Engineer: The target is the DUF6455 domain-containing protein from Rhodobacterales.

Target sequence: MTTSLFETTIGAFEERMALRRKMLNVTGVTLPKRRIPKDVEDKIRDTIINCYECKSGETCASWLATAEDGVPPPAFCPNRDTILRLKADGYTQEPGA

Starting binder sequence: SPNMEFIERGARIAARRNGVSKRDLDRFIANIRANAAVWEKYAPKIMALSPKDLEEFMMLMLRIFKVYVDNGLPGLSPAESEIKLRSSMALVDQ

Structure prediction before any mutation:
């Protein structure tokens, strides 16, 4: 079986996007999927790039394994400020019922 | 342009071989065209890839594109495309 040049990159990107999705969920961010304001669109784009470039993936995965819903974003997270701004602007997740 | 025709054909072949829907493929092609200046910059390296590497490269770019669409975005911006194309083509230099 031959390992491709791009196989590791594909897996790494998708793993980081899973961590991103979990971090947004746990910290209480809910993003619109339609009629997205430009400033929110820019923040969504930032979160994708920041997670892909993040050097703290193992720390992030470990933190997420025990994090409770509604906790503030951790200091190591490159999206901390973006998450806090989105929550301040009202893009919050309703509590799970 | 001949460079973009090659790129688009490569994307279509990869998508067909990997079961990508026509809707997703059409949206991916539209995003490539919206970022044509960036794709043109990397066309020499893309065109030098083996058929196997080209298919895998196109699937990488399509999977990245899908994340943007799944978040309600039309696709990658020119800056995002530059970052991803640069990093992907850096793998070729190894």
């Amino acid at each position: 079986m031959t390992t491709s040049l791009f196989e590791t990159t594909i897996g790494a990107f998708e793993e980081r996007m899973a961590l991103r999705r979990k971090m947004l969920n746990v910290t209480g961010v809910t993003l619109p999927k339609r009629r997205i304001p430009k400033d929110v669109e820019d923040k969504i784009r930032d979160t994708i790039i920041n997670c892909y470039e993040c050097k703290s993936g193992e720390t992030c995965a470990s933190w997420l394994a025990t994090a409770e819903d509604g906790v503030p974003p951790p200091a190591f997270c490159p999206n901390r400020d973006t998450i806090l701004r989105l929550k301040a602007d009202g893009y919050t997740q309703e509590p799970g019922a | 342009s001949p460079n973009m025709e090659f790129i688009e054909r490569g994307a279509r072949i990869a998508a067909r071989r990997n079961g990508v829907s026509k809707r997703d493929l059409d949206r991916f092609i539209a995003n490539i065209r919206a970022n044509a200046a960036v794709w043109e910059k990397y066309a020499p390296k893309i065109m030098a890839l083996s058929p196997k590497d080209l298919e895998e490269f196109m699937m990488l770019m399509l999977r990245i594109f899908k994340v943007y669409v799944d978040n309600g975005l039309p696709g990658l911006s020119p800056a995002e495309s530059e970052i991803k194309l640069r990093s992907s083509m850096a793998l070729v230099d190894q």

Every structure and binding effect discussed here is computed, not measured.

The first step is Y68L, in the binder's third helix. How does it fare?

Analyst: It comes out behind the starting design in the prediction. Leucine rests against target I48 just as tyrosine does, so that contact alone doesn't explain the result. Elsewhere, binder R63 gains contact with target F13, while binder E56 and E80 lose their packing against target S4 and I49, respectively.

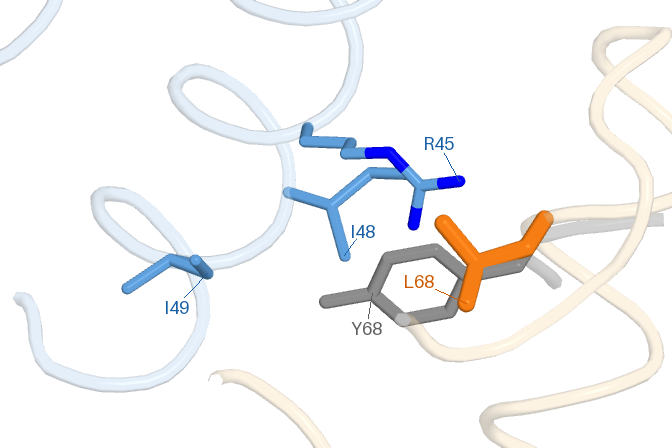
Y68L, with the old side chain in gray, the new one in orange, and target R45, I48 and I49 in blue. These views use one predicted model apiece and draw its polar contacts as dashes; only those that persist from model to model count as bonds in the text.

Engineer: What about G72L, in the loop after that helix?

Analyst: The calculation disfavors it. Glycine only grazes target K33 and I36, whereas leucine leans on K33. However, the backbone hydrogen bond between binder D70 and target K33 disappears, as does binder N71's contact with target I44. The added bulk may unsettle its neighbors.

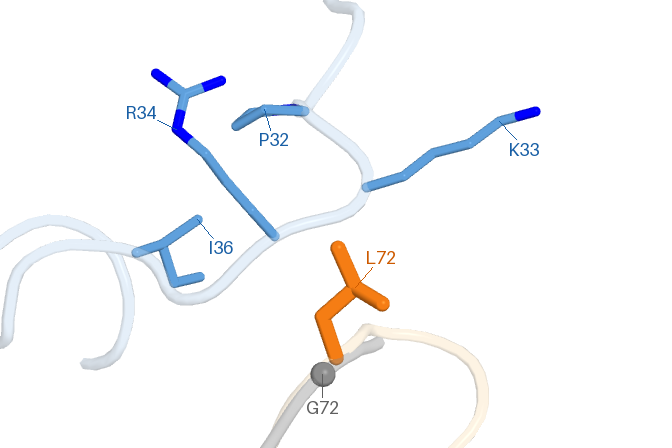
G72L beside target P32, K33, R34 and I36.

Engineer: And L73Q, one position along?

Analyst: That falls far behind in the prediction. Leucine nestles against target E41, I44 and R45, and with glutamine the binder cannot be placed with confidence. The site probably needs a nonpolar group to cover I44 and the carbon stems of its charged neighbors.

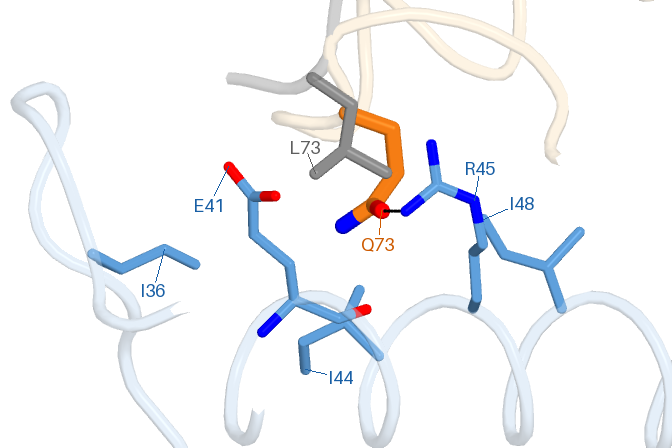
L73Q with target I36, E41, I44, R45 and I48.

Engineer: What does N71E do, at the end of the third helix?

Analyst: It comes out ahead in the prediction and becomes the best design so far. Asparagine hydrogen-bonds to target R20 and touches I44. Glutamate keeps the I44 contact and forms salt bridges with target R20 and K33, so its negative charge appears to suit this positive patch.

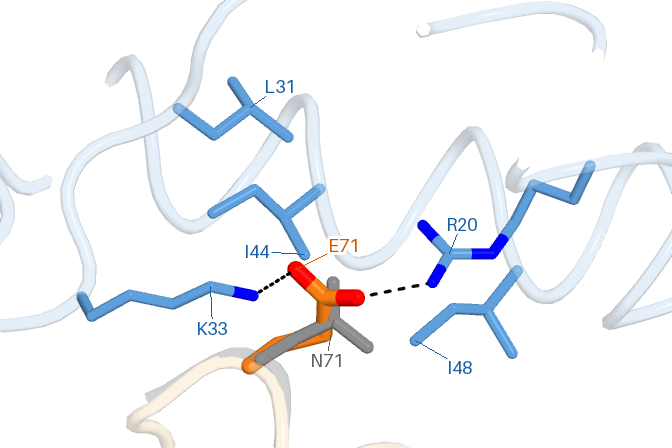
N71E among target R20, L31, K33, I44 and I48.

Engineer: With E71 carried forward, how does K52G compare?

Analyst: The prediction is about level, so lysine stays. It sits early in the third helix and only brushes target S4, while glycine makes no lasting contact. There seems to be little to lose here.

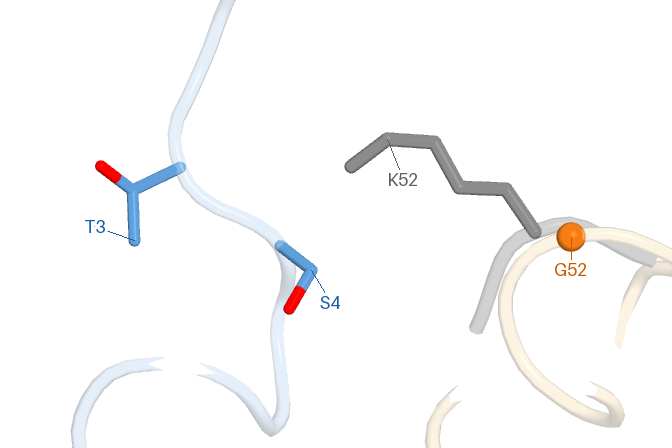
K52G near target T3 and S4.

Engineer: What happens with I64K, further along that helix?

Analyst: It is disfavored by the calculation. Isoleucine lies against the ring of target F13, whereas lysine only skims F13 and I10. A charged side chain is probably a poor partner for this hydrophobic surface.

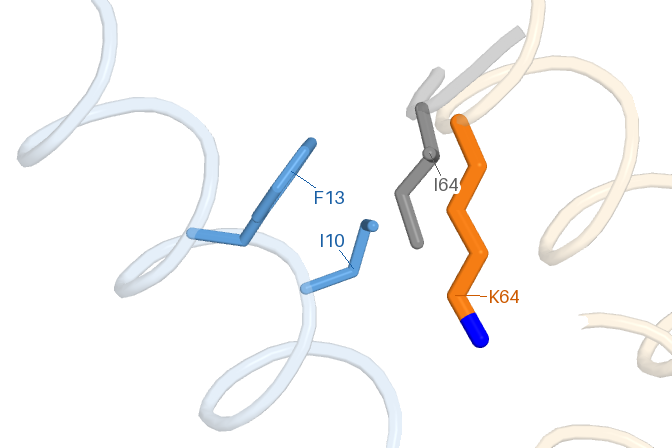
I64K facing target I10 and F13.

Engineer: Back at binder position 71, what about E71Y?

Analyst: It trails the best design so far in the prediction. Tyrosine hydrogen-bonds to target R20 and touches L31 and I44, but the salt bridges to target R20 and K33 go, along with binder D70's backbone hydrogen bond to K33. The larger side chain apparently doesn't make up for the lost charge.

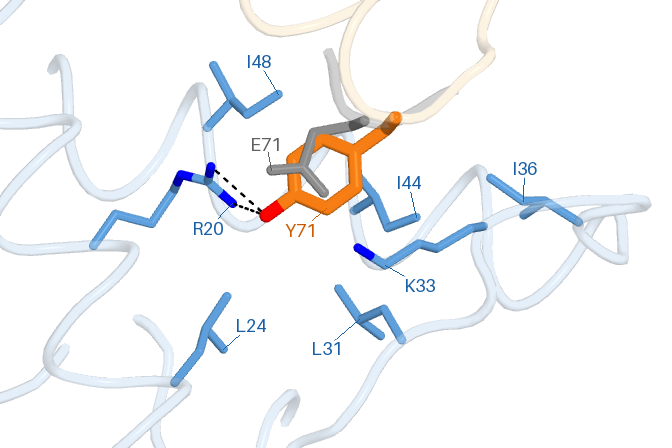
E71Y with target R20, L24, L31, K33, I36, I44 and I48.

Engineer: How does the loop change L76R turn out?

Analyst: The calculation strongly disfavors it. Leucine only grazes target R45, and arginine finds no steady partner. Further away, binder L91 loses target F6, while binder K52 gains a salt bridge to target E7. Repulsion from target R45 is possible, but the contacts don't account for so large a drop.

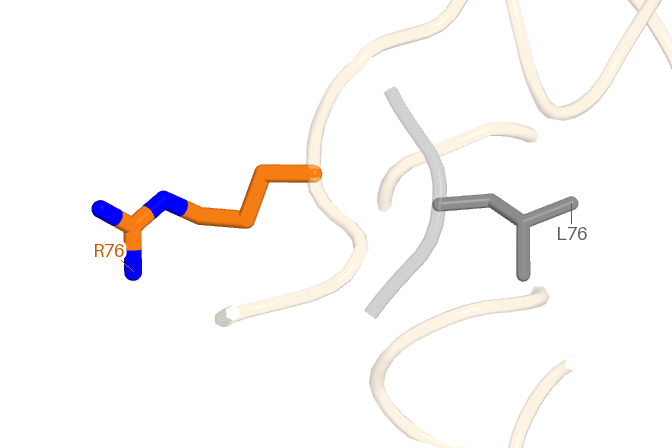
L76R, with the old binder laid onto the new pose and no target residue close enough to draw.

Engineer: And I83E, in the fourth helix?

Analyst: It makes little difference to the prediction and isn't kept. Isoleucine lightly brushes target I49 and E53, and glutamate holds no stable contact, which suggests the position is peripheral in this design.

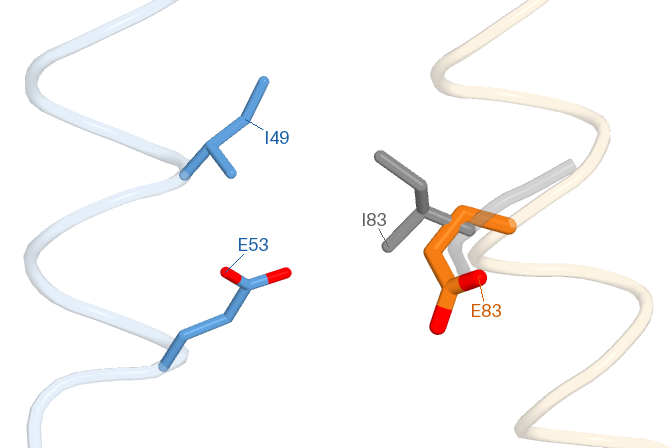
I83E near target I49 and E53.

Engineer: What does V67L give, in the third helix?

Analyst: Roughly a tie in the calculation, so valine remains. Valine meets target F13, M17 and I48, while leucine keeps only F13. Gains elsewhere, including a salt bridge from binder E71 to target R21, may offset that loss.

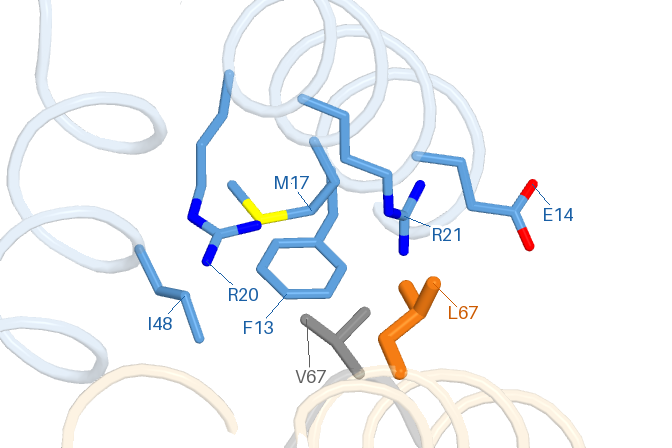
V67L with target F13, E14, M17, R20, R21 and I48.

Engineer: Returning to the loop, how about L76P?

Analyst: It comes out far ahead in the prediction and is now the best design so far. Proline, like leucine, hardly reaches target R45, so direct contact doesn't explain the gain. Binder I83 and S87 newly settle against target Y52, though binder Y68 loses target R45. Proline restricts the backbone and may hold the loop in a shape that seats the fourth helix better.

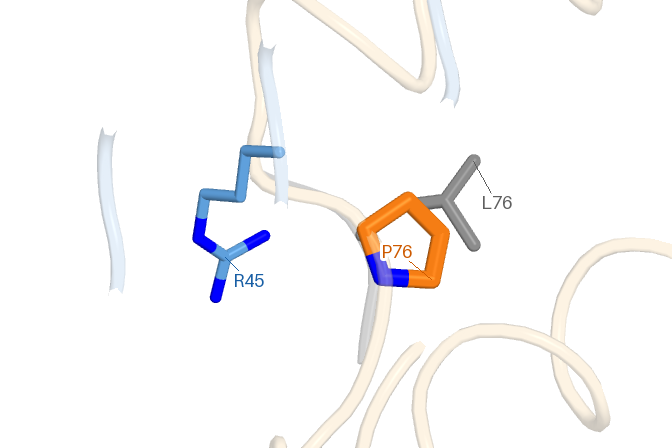
L76P beside target R45.

Engineer: On the design carrying N71E+L76P, what does V92I do?

Analyst: The calculation has no real preference, and valine is retained. Near the binder's C terminus, valine skims target L5 and F6, and isoleucine skims only L5. The extra methyl group adds no firm contact.

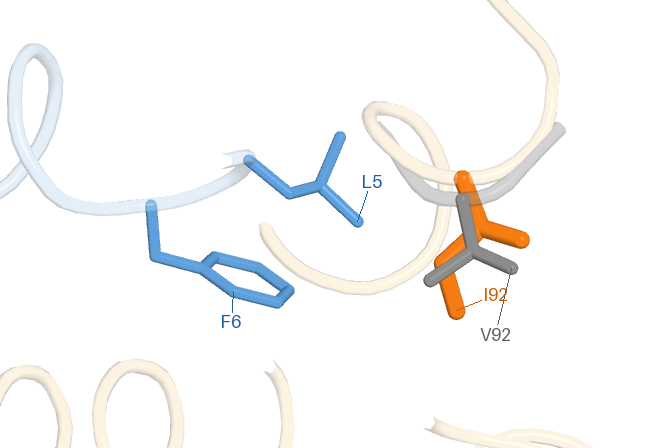
V92I near target L5 and F6.

Engineer: What about L73E, in the loop?

Analyst: It is heavily disfavored by the calculation. Leucine fits against target E41, I44 and R45, but glutamate, like glutamine earlier, yields no reliable model of the complex. Since the neutral and charged replacements both fare badly, lost hydrophobic packing is a likelier cause than charge alone.

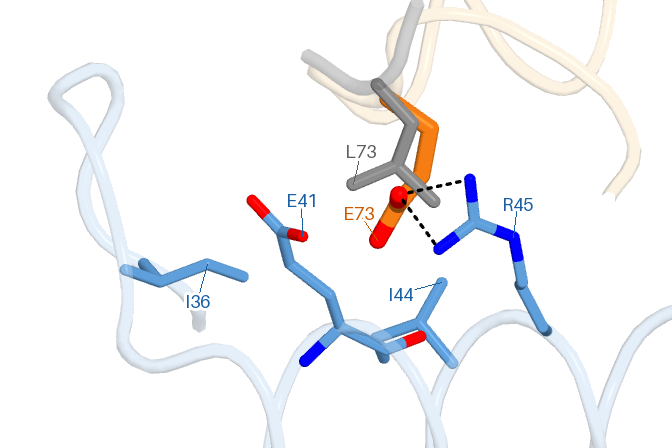
L73E with target I36, E41, I44 and R45.

Engineer: And A15G, over in the first helix?

Analyst: The predicted result is essentially unchanged, and alanine stays. Neither residue has a steady contact with the target. Binder D70's backbone hydrogen bond to target K33 drops out, apparently at little cost.

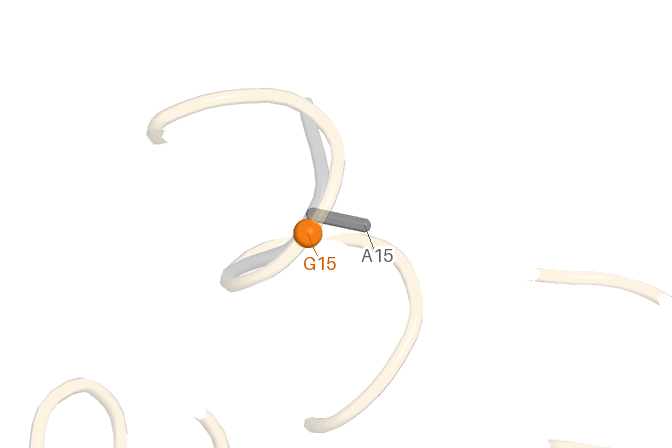
A15G, with no target residue near enough to be drawn.

Engineer: How does the combination R63E+V67I+K84E compare?

Analyst: It finishes about even in the prediction and isn't carried forward. Binder R63 has a salt bridge to target E14, whereas E63 puts a like charge near it and touches target F13. Binder I67 preserves valine's contacts with target F13, M17 and I48, and binder E84 lies against target Y52 as lysine does. The changes could each be mild or could cancel out.

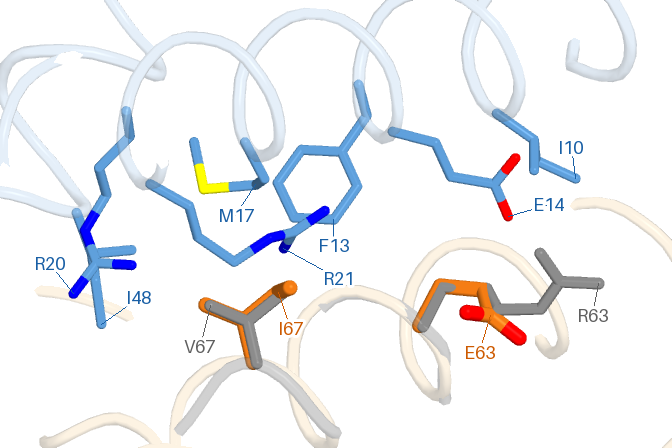
V67I and R63E with target I10, F13, E14, M17, R20, R21 and I48.

Engineer: What comes of I64M+S87A+S88Q?

Analyst: The calculation rates it about the same, so the best design so far stands. Binder M64 keeps the contact with target F13 and also reaches Y52. Binder A87 still touches target Y52 but lacks serine's hydrogen bond to it, while binder Q88 supplies one that S88 doesn't make. That may be an even trade.

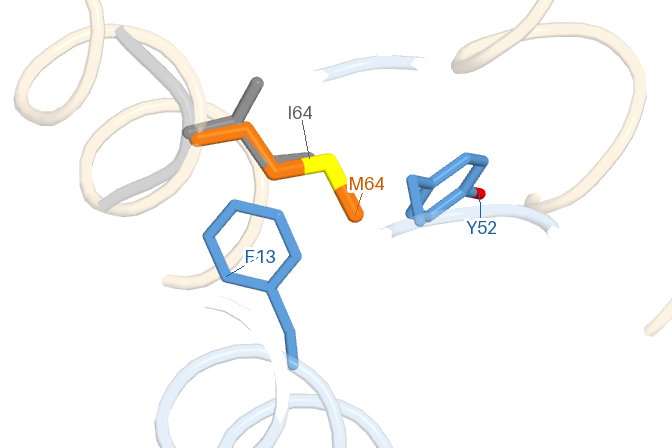
I64M with target F13 and Y52.

Engineer: And I64V+I83V+L91F?

Analyst: This set comes out behind in the prediction. Binder V64 still meets target F13, but binder V83 gives up isoleucine's packing against target I49 and Y52. Binder L91 spans target L5, F6 and T9, whereas phenylalanine retains only L5. Thinner packing along the fourth helix is a plausible cause, though no single change can be blamed.

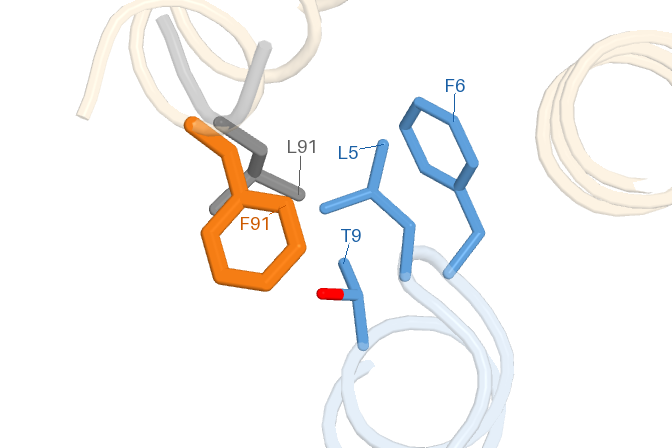
L91F beside target L5, F6 and T9.

Engineer: What about E56G+V67Y+K84Y?

Analyst: The calculation favors it, and all three changes are kept. Binder Y67 holds valine's contacts with target F13, M17 and I48, reaches target R21, and hydrogen-bonds to target R20 and the M17 backbone. Binder Y84 touches target I49 as well as Y52. Binder G56 gives up glutamate's hydrogen bond to target S4 but removes a negative charge near target E7. Binder E71 also loses its packing against target R20 and I44. Broader aromatic contact and less repulsion could both help, but this step doesn't separate them.

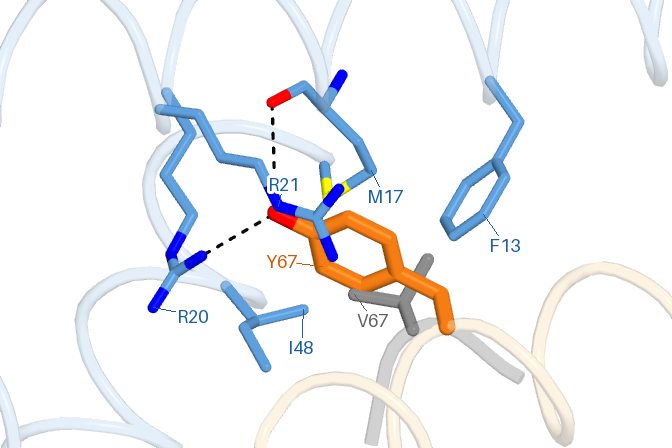
V67Y among target F13, M17, R20, R21 and I48.

Engineer: Which design is the best overall?

Analyst: The one carrying E56G+V67Y+N71E+L76P+K84Y. It comes out far ahead of the start in the prediction, with a confidently modelled interface.

Final sequence: SPNMEFIERGARIAARRNGVSKRDLDRFIANIRANAAVWEKYAPKIMALSPKDLEGFMMLMLRIFKYYVDEGLPGPSPAESEIYLRSSMALVDQ

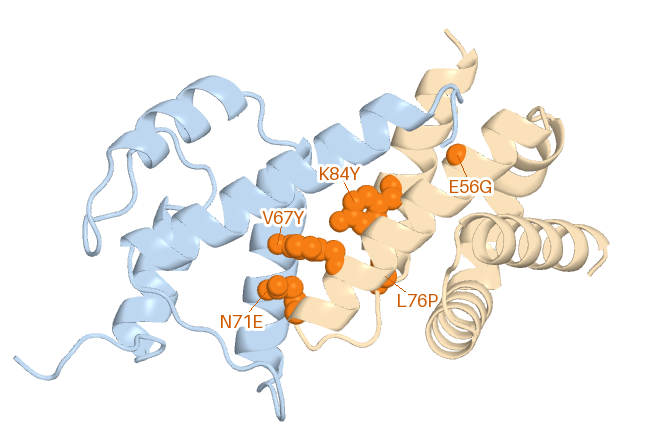
The whole final complex, with the target in pale blue, the binder in pale orange, and side chains that differ from the start as orange spheres.

Engineer: So what does this target want from a binder?

Analyst: The predictions favor a largely hydrophobic face on the third helix, where binder F57, L60, I64, Y67 and Y68 cover target F6, I10, F13, M17 and I48. Tyrosine is preferred over leucine at binder position 68. Position 67 accepts several nonpolar side chains, and tyrosine there adds hydrogen bonds as part of a favored combination. At 71, glutamate is preferred over asparagine or tyrosine, pairing with target R20, R21 and K33 in the final design.

In the binder's loop, the calculation favors glycine at 72, leucine at 73 and proline at 76, the last perhaps for its shape. Along the fourth helix, binder E80 pairs with target R45, binder I83 and Y84 cover target I49 and Y52, and binder L91 meets target F6 and T9.

The changes to avoid most, according to the predictions, are a polar or acidic residue at binder position 73 and arginine at 76. Lysine at 64, facing target F13, is also disfavored, as is a combination that thins the fourth helix's packing.